# Substitutions in a nanobody against a phage tail protein

An arginine projects from a strand of this Roseobacteraceae phage tail protein, offering a binder both a positive charge and a long side chain to lie against. A nanobody (VHH) directed at the surrounding surface was varied step by step, with each variant compared with the best so far, the working design. Every structure and effect on binding came from computational prediction, not measurement.

Target sequence: MPETLITDTGERLLALATGSGAQVEITHIAIGDANGLAYDPSYDQTALVNEIARAPIELQSQVDANSWRVKVSFPATMQQAYVREIGAYDVDGNLVTIWAGLDVEPRQVGVVDYLIDHVLGFSRTAEGLLIVSAPDDETENFRMATTRMLAELAHQQFLQSEAIRAGLSAF

Starting nanobody: QVQLVESGGGLVQSGDSLRLSCTASGRDSIIGTMGWYRQAPGKRRELVADIFRNGLAYYADSVKGRFTISRDNTKDTVYLQMNSLKPEDTAVYYCNARYRGDPDRYWGKGTQVTVSS

The two are predicted to dock like this:
Amino acid sequence: MPETLITDTGERLLALATGSGAQVEITHIAIGDANGLAYDPSYDQTALVNEIARAPIELQSQVDANSWRVKVSFPATMQQAYVREIGAYDVDGNLVTIWAGLDVEPRQVGVVDYLIDHVLGFSRTAEGLLIVSAPDDETENFRMATTRMLAELAHQQFLQSEAIRAGLSAF
Amino acid sequence: QVQLVESGGGLVQSGDSLRLSCTASGRDSIIGTMGWYRQAPGKRRELVADIFRNGLAYYADSVKGRFTISRDNTKDTVYLQMNSLKPEDTAVYYCNARYRGDPDRYWGKGTQVTVSS
């Protein structure tokens, strides 16, 4: 699966953040159609190949130390298009990350209002230095907490079942 | 307490121009993003244009070529020059700002723009 590429600009900002105690704040998502041609992104990009829309992140939920689920809405008034690239901008207007690739299946958009629900994943070297600056997605946070609780309950039920089976086998 | 004060709205004829302005005050932190949204009766609030601190602007398709956003970082003020106004531009226009280090967006009270045919 394609990973989020951190641009050369993004790496410079992370290095400055390390030295200053600041963080790189992601605030906006841009989508683009790459002029109809899938491509592997390059580190020196400062823009998408062809941006078709950009909007502030409406909601975020941190999935783990290195990834965020983000939600961004786009209105239907756009022409029909195929999303081949996603960029993340910081609060100052720098393109920090690009998600694209030759293997990426394009998503058709533009005919109805649509919600981009996307997971931004970063390398462990960006841990603690990069954040998504947007309101909390309390519904998503509750869903994730409930899912973790159910997984823990299922795991505890499995352990209890194995202990019973082991006890029976001792006979 | 952050305050955003819009001005420049009014009633105009189709084809006319208006210039909106909005000044943010009440916090000495750096503003990263400023922008304009609008809401027509019975419709959802929609992004019209926004502008990053570095000057990179974005426009909704419905206003491209007619509207221009700009900002003066020394005054914490954002402007929207609206040319070739159409009746469908009629809405309450809201100023928006995002401060560095603050995930919340701050909103003005809005200014009415009415374009008669």

Numbering runs sequentially along each chain, not by an antibody scheme. Residues belong to the binder unless marked as the target's.

## Thr33 to Tyr, Asp50 to Ser, Phe52 to Ser

These substitutions greatly loosened the binder's predicted grip. In CDR2, Phe52 had rested against target His28, Arg54, Tyr89 and the Val91 to Gly93 loop. Thr33 in CDR1 also lay against target His28, which Asp50 only grazed. The variant could not be placed reliably, but trading a broad aromatic ring for serine plausibly hollowed out the interface.

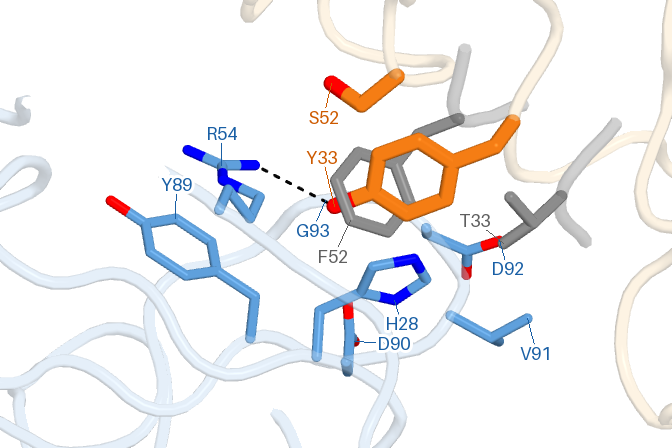
Phe52 to Ser and Thr33 to Tyr near target His28, Arg54 and Tyr89, with old side chains gray, new ones orange and target residues blue. Here and below, any dashes link polar atoms that lie close in one sampled model; the discussion ignores those that don't recur across predictions.

## Arg53 to Phe, Leu56 to Val, Gly101 to Ala

All told, this variant was predicted to bind far more weakly than the starting design. Leu56 had leaned on target Arg54 and Tyr89, Arg53 had brushed target Asp92, and the backbone of Gly101 in CDR3 had hydrogen-bonded to target Glu25. No dependable complex emerged. The shorter valine may have fallen short of leucine's partners, though its effect was not isolated.

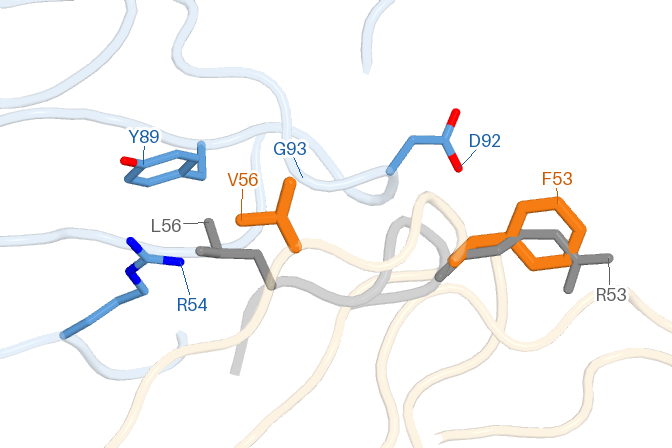
Leu56 to Val and Arg53 to Phe beside target Arg54, Tyr89 and Asp92.

## Phe52 to Ser, Asn54 to Lys, Tyr58 to Glu

I'd call this combination a heavy loser for predicted binding. Asn54 had hydrogen-bonded to the backbone of target Asp92 and Gly93, while Tyr58 had covered target Ala53 and Arg54. The new contacts were uncertain. Lysine probably could not reproduce asparagine's compact bonding geometry, and the Phe52 ring was missing again.

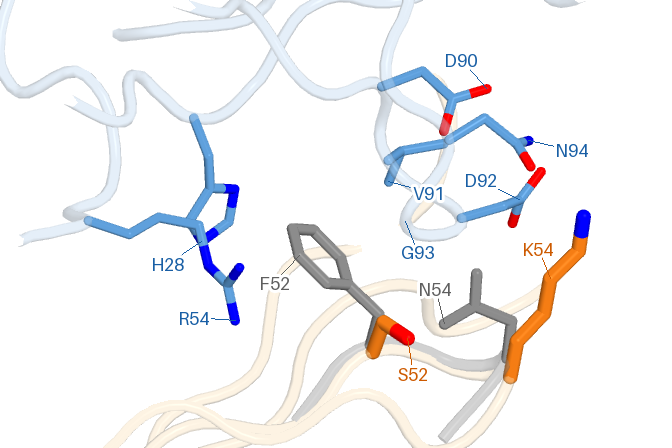
Phe52 to Ser and Asn54 to Lys, overlaid on the working design's pose, near target His28, Asp92 and Gly93.

## Phe52 to Ile, Tyr58 to Glu, Gly101 to Ala

After these substitutions, the binder showed a large loss in computed affinity relative to the working design. Isoleucine kept position 52 hydrophobic, but its branched shape may have been a poor replacement for a flat ring beside target His28 and Tyr89. With no trustworthy placement, the changes at 58 and 101 remained suspects too.

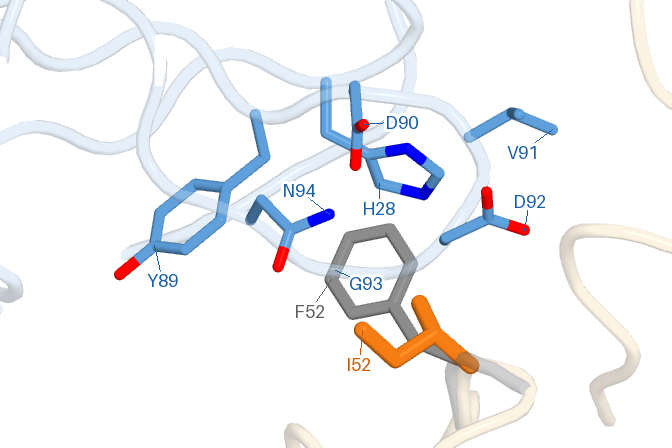
Phe52 to Ile, superimposed on the working design's pose, among target His28, Tyr89 and Val91.

## Gly32 to Leu, Ala57 to Pro, Arg98 to Asp

Altered this way, the binder had a much looser modelled grip and no settled position. The Ala57 backbone had hydrogen-bonded to target Arg54, Arg98 had bonded to the backbone of target Ser133, and Gly32 had skimmed target Val91. Proline could have distorted the backbone, while aspartate may have been repelled by nearby target Glu25.

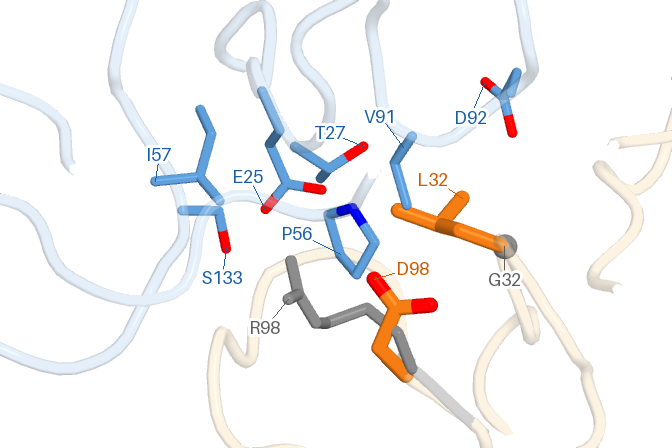
Arg98 to Asp and Gly32 to Leu, laid onto the working design's pose, near target Glu25, Val91 and Ser133.

## Asp50 to Thr, Gly101 to Asn, Arg105 to Leu

Overall, this variant was expected to bind much more weakly. Asp50 and Arg105 had made only glancing contact with target His28 and Pro56, respectively, and those contacts did not explain so large a drop. Asparagine might have disturbed the backbone bond from position 101 to target Glu25, but the model was too uncertain to tell.

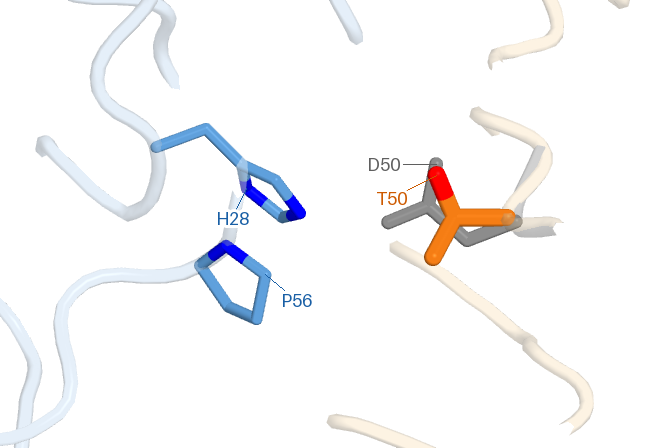
Asp50 to Thr, overlaid on the working design's pose, with target His28 and Pro56.

## Tyr58 to Gln, Arg98 to Gly, Gly101 to Ser

I'd call this set a winner for predicted binding. Gln58 stayed against target Arg54 and added a hydrogen bond to its backbone, giving up tyrosine's contact with target Ala53. Ser101 kept the backbone bond to target Glu25 and added another through its hydroxyl. Gly98 lost arginine's bond to target Ser133.

Elsewhere, Arg105 settled onto target Pro56, Phe52 drew away from target Val91, and Ala57 lost its bond to target Arg54. The new polar contacts plausibly outweighed the losses, though no single substitution could be credited. This variant became the working design.

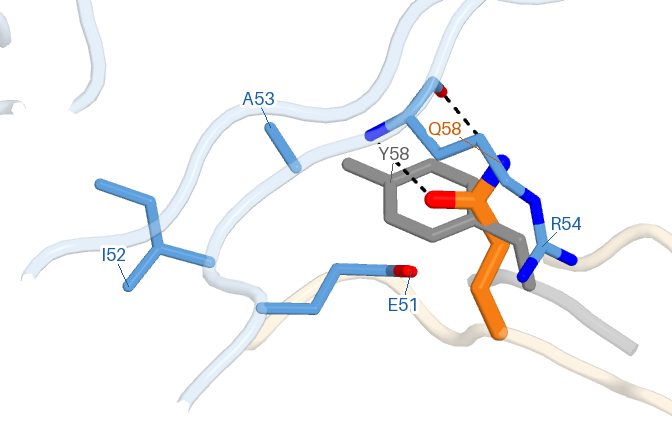
Tyr58 to Gln beside target Glu51, Ala53 and Arg54.

## Ser101 to Val, Asp102 to Gln, Arg105 to Val

With these substitutions, predicted affinity fell far below that of the new working design, and the binding mode became unclear. Valine at 101 had no hydroxyl to offer target Glu25, and valine at 105 may have been too short to reach target Pro56. Asp102 had scarcely met target Ser133.

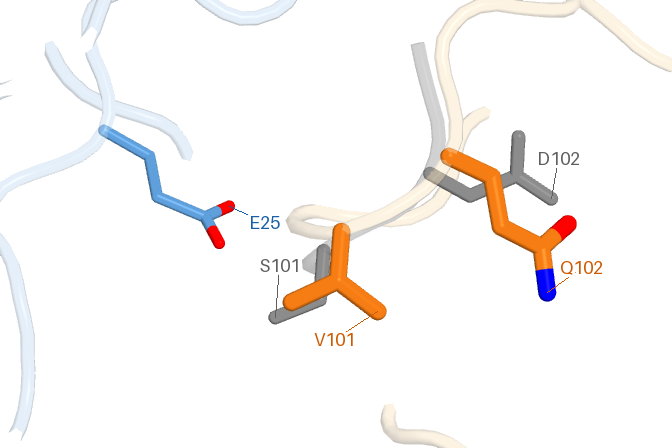
Ser101 to Val and Asp102 to Gln, superimposed on the working design's pose, near target Glu25.

## Phe52 to Tyr, Ser101 to Ala, Arg105 to Gly

These changes sharply loosened the computed grip. Alanine removed the hydroxyl that had bonded to target Glu25, and glycine removed the side chain lying on target Pro56. Tyrosine's extra hydroxyl might also have crowded the space around position 52, although no reliable structure was available to show it.

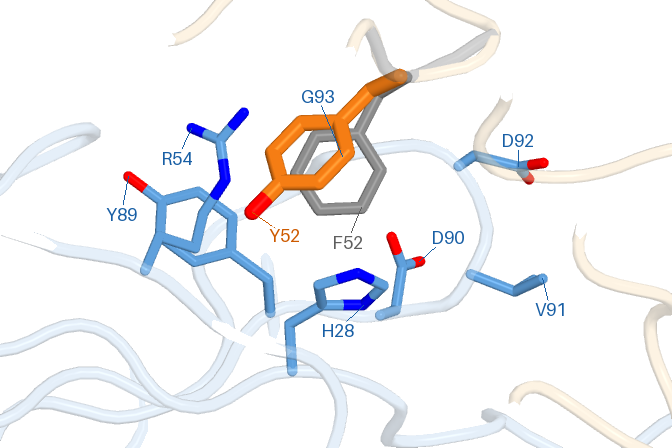
Phe52 to Tyr, laid onto the working design's pose, among target His28, Arg54 and Tyr89.

## Gly32 to Asp, Asp50 to Leu, Asn54 to Tyr

Taken together, these substitutions gave far weaker predicted binding and no credible arrangement. In the working design, Asp50 formed a salt bridge with target Arg54, which leucine could not supply. Bulky tyrosine probably also disrupted the close fit of position 54 against target Asp92 and Gly93.

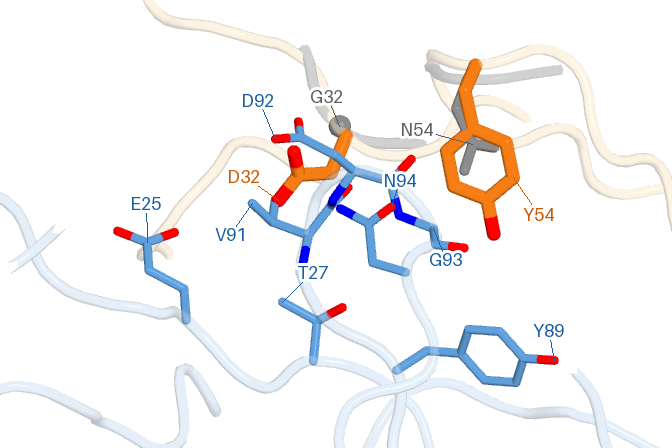
Asn54 to Tyr and Gly32 to Asp, overlaid on the working design's pose, near target Val91, Asp92 and Gly93.

## Gly32 to Leu, Gln58 to Tyr, Ser101 to Gly

I'd rate this variant a loser for modelled binding, by a wide margin. It removed the side chains that had hydrogen-bonded to target Arg54 and Glu25. Yet the starting design had formed a defined interface with Tyr58 and Gly101, whereas this variant did not, so Leu32 or the absence of Arg98 may have contributed.

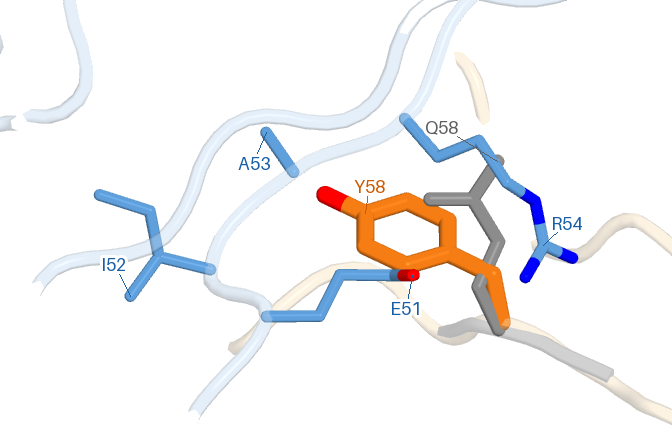
Gln58 to Tyr, superimposed on the working design's pose, beside target Ala53 and Arg54.

## Leu56 to Met, Pro103 to Ala, Arg105 to Gly

After these changes, the binder showed a steep loss in expected affinity. Leu56 had nestled against target Arg54 and Tyr89, its backbone bonding to the former, and Arg105 had covered target Pro56. The variant's placement was doubtful. Removing a proline while adding a glycine may have made CDR3 too flexible.

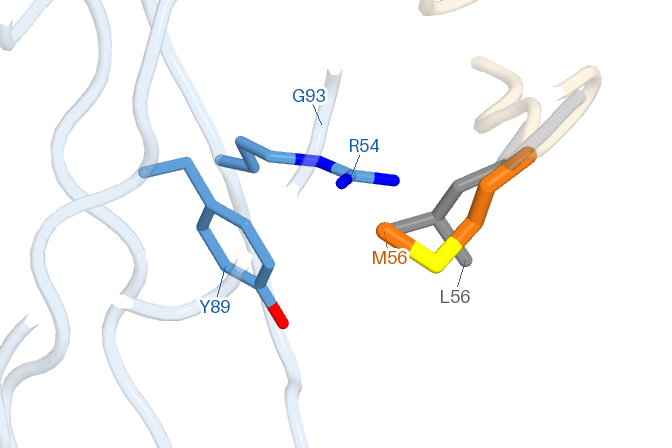
Leu56 to Met near target Arg54, Tyr89 and Gly93.

## Arg53 to Val, Gly98 to Arg, Arg105 to Tyr

These substitutions tightened the binder's predicted grip. Where glycine had made no lasting contact, the restored Arg98 formed a salt bridge with target Glu25 and hydrogen-bonded to the backbone and side chain of target Ser133. Val53 sat against target Asp92, which arginine had only brushed. Tyr105 kept the contact with target Pro56, a natural partner for an aromatic ring, and Phe52 regained target Val91.

Charge pairing and closer packing could both have helped. All three substitutions were carried forward into the working design.

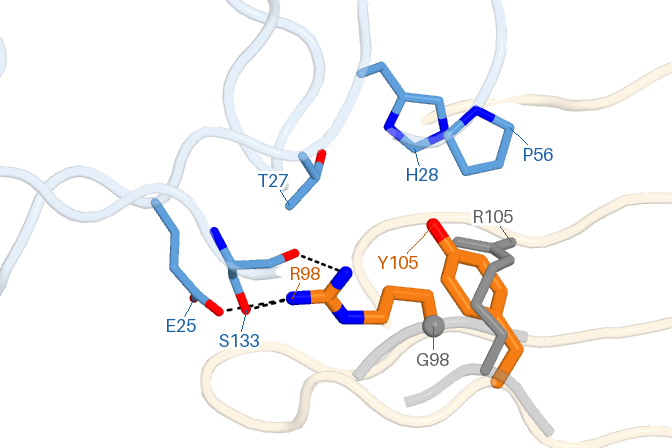
Gly98 to Arg and Arg105 to Tyr with target Glu25, Pro56 and Ser133.

## Asn54 to Ile, Leu56 to Thr, Ala57 to Leu

All told, this variant was computed to bind far more weakly, with no convincing fit to the target. Isoleucine lacked the amide with which Asn54 had held the backbone of target Asp92 and Gly93. Threonine, smaller and more polar than leucine, probably covered target Tyr89 less well. Ala57 had been only marginally in contact with target Arg54.

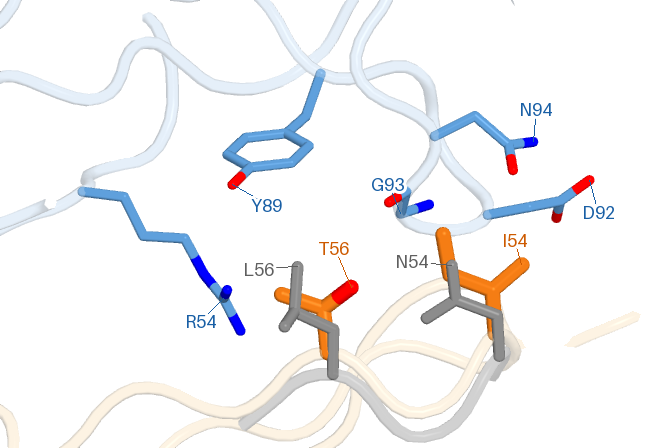
Asn54 to Ile and Leu56 to Thr, laid onto the working design's pose, near target Tyr89, Asp92 and Gly93.

## Gln58 to Tyr, Arg98 to Ala, Tyr105 to Arg

I'd call this combination a severe loser for predicted binding. Alanine could not keep arginine's bonds to target Glu25 and Ser133, and the new contacts could not be resolved. An earlier working design had managed without Arg98 and with Arg105 on target Pro56, but it had Gln58. Losing Gln58 and Arg98 together may therefore have been the problem.

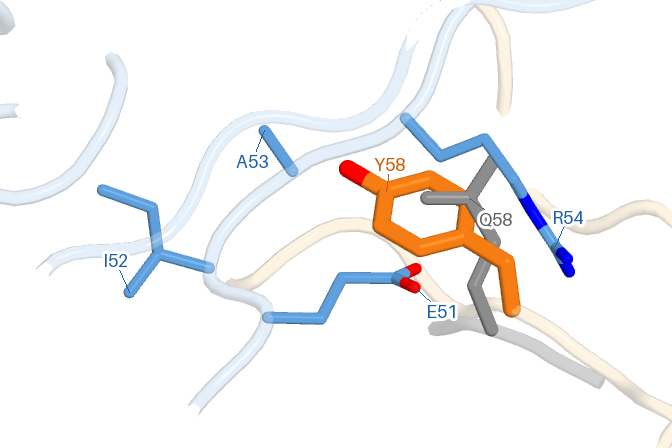
Gln58 to Tyr beside target Glu51, Ala53 and Arg54.

## The resulting design

The best design combined Arg53 to Val, Tyr58 to Gln, Gly101 to Ser and Arg105 to Tyr, with Arg98 removed and then restored. It was predicted to bind far better than the start. Its confidently modelled interface also included a salt bridge from framework Arg44 to target Asp113.

Final sequence: QVQLVESGGGLVQSGDSLRLSCTASGRDSIIGTMGWYRQAPGKRRELVADIFVNGLAQYADSVKGRFTISRDNTKDTVYLQMNSLKPEDTAVYYCNARYRSDPDYYWGKGTQVTVSS

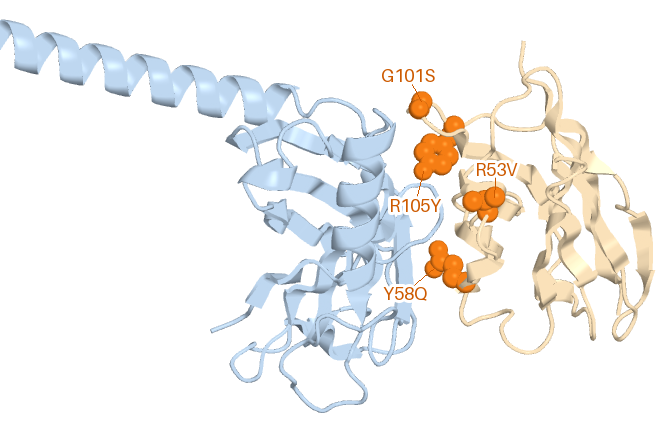
The whole final complex, with the target pale blue, the binder pale orange and side chains that differ from the start as orange spheres.

## What this target wants from a binder

The predictions favored a CDR2 with Phe52 spread across target His28, Arg54 and Tyr89, Asn54 bonding to the backbone of target Asp92 and Gly93, and hydrophobic Val53 and Leu56 alongside. Target Arg54 was best met by an acid at 50 and a glutamine at 58.

In CDR3, they favored arginines at 98 and 100 opposite target Glu25 and Asp92, and a large side chain such as tyrosine at 105 on target Pro56. Serine suited 101, although only its backbone bond to target Glu25 persisted in the final model.

Because substitutions always came in groups, the warnings for single positions are inferences. The predictions disfavored combinations that replaced Asp50, Phe52, Asn54 or Leu56, enlarged Gly32, or put glycine or an aliphatic side chain at 105.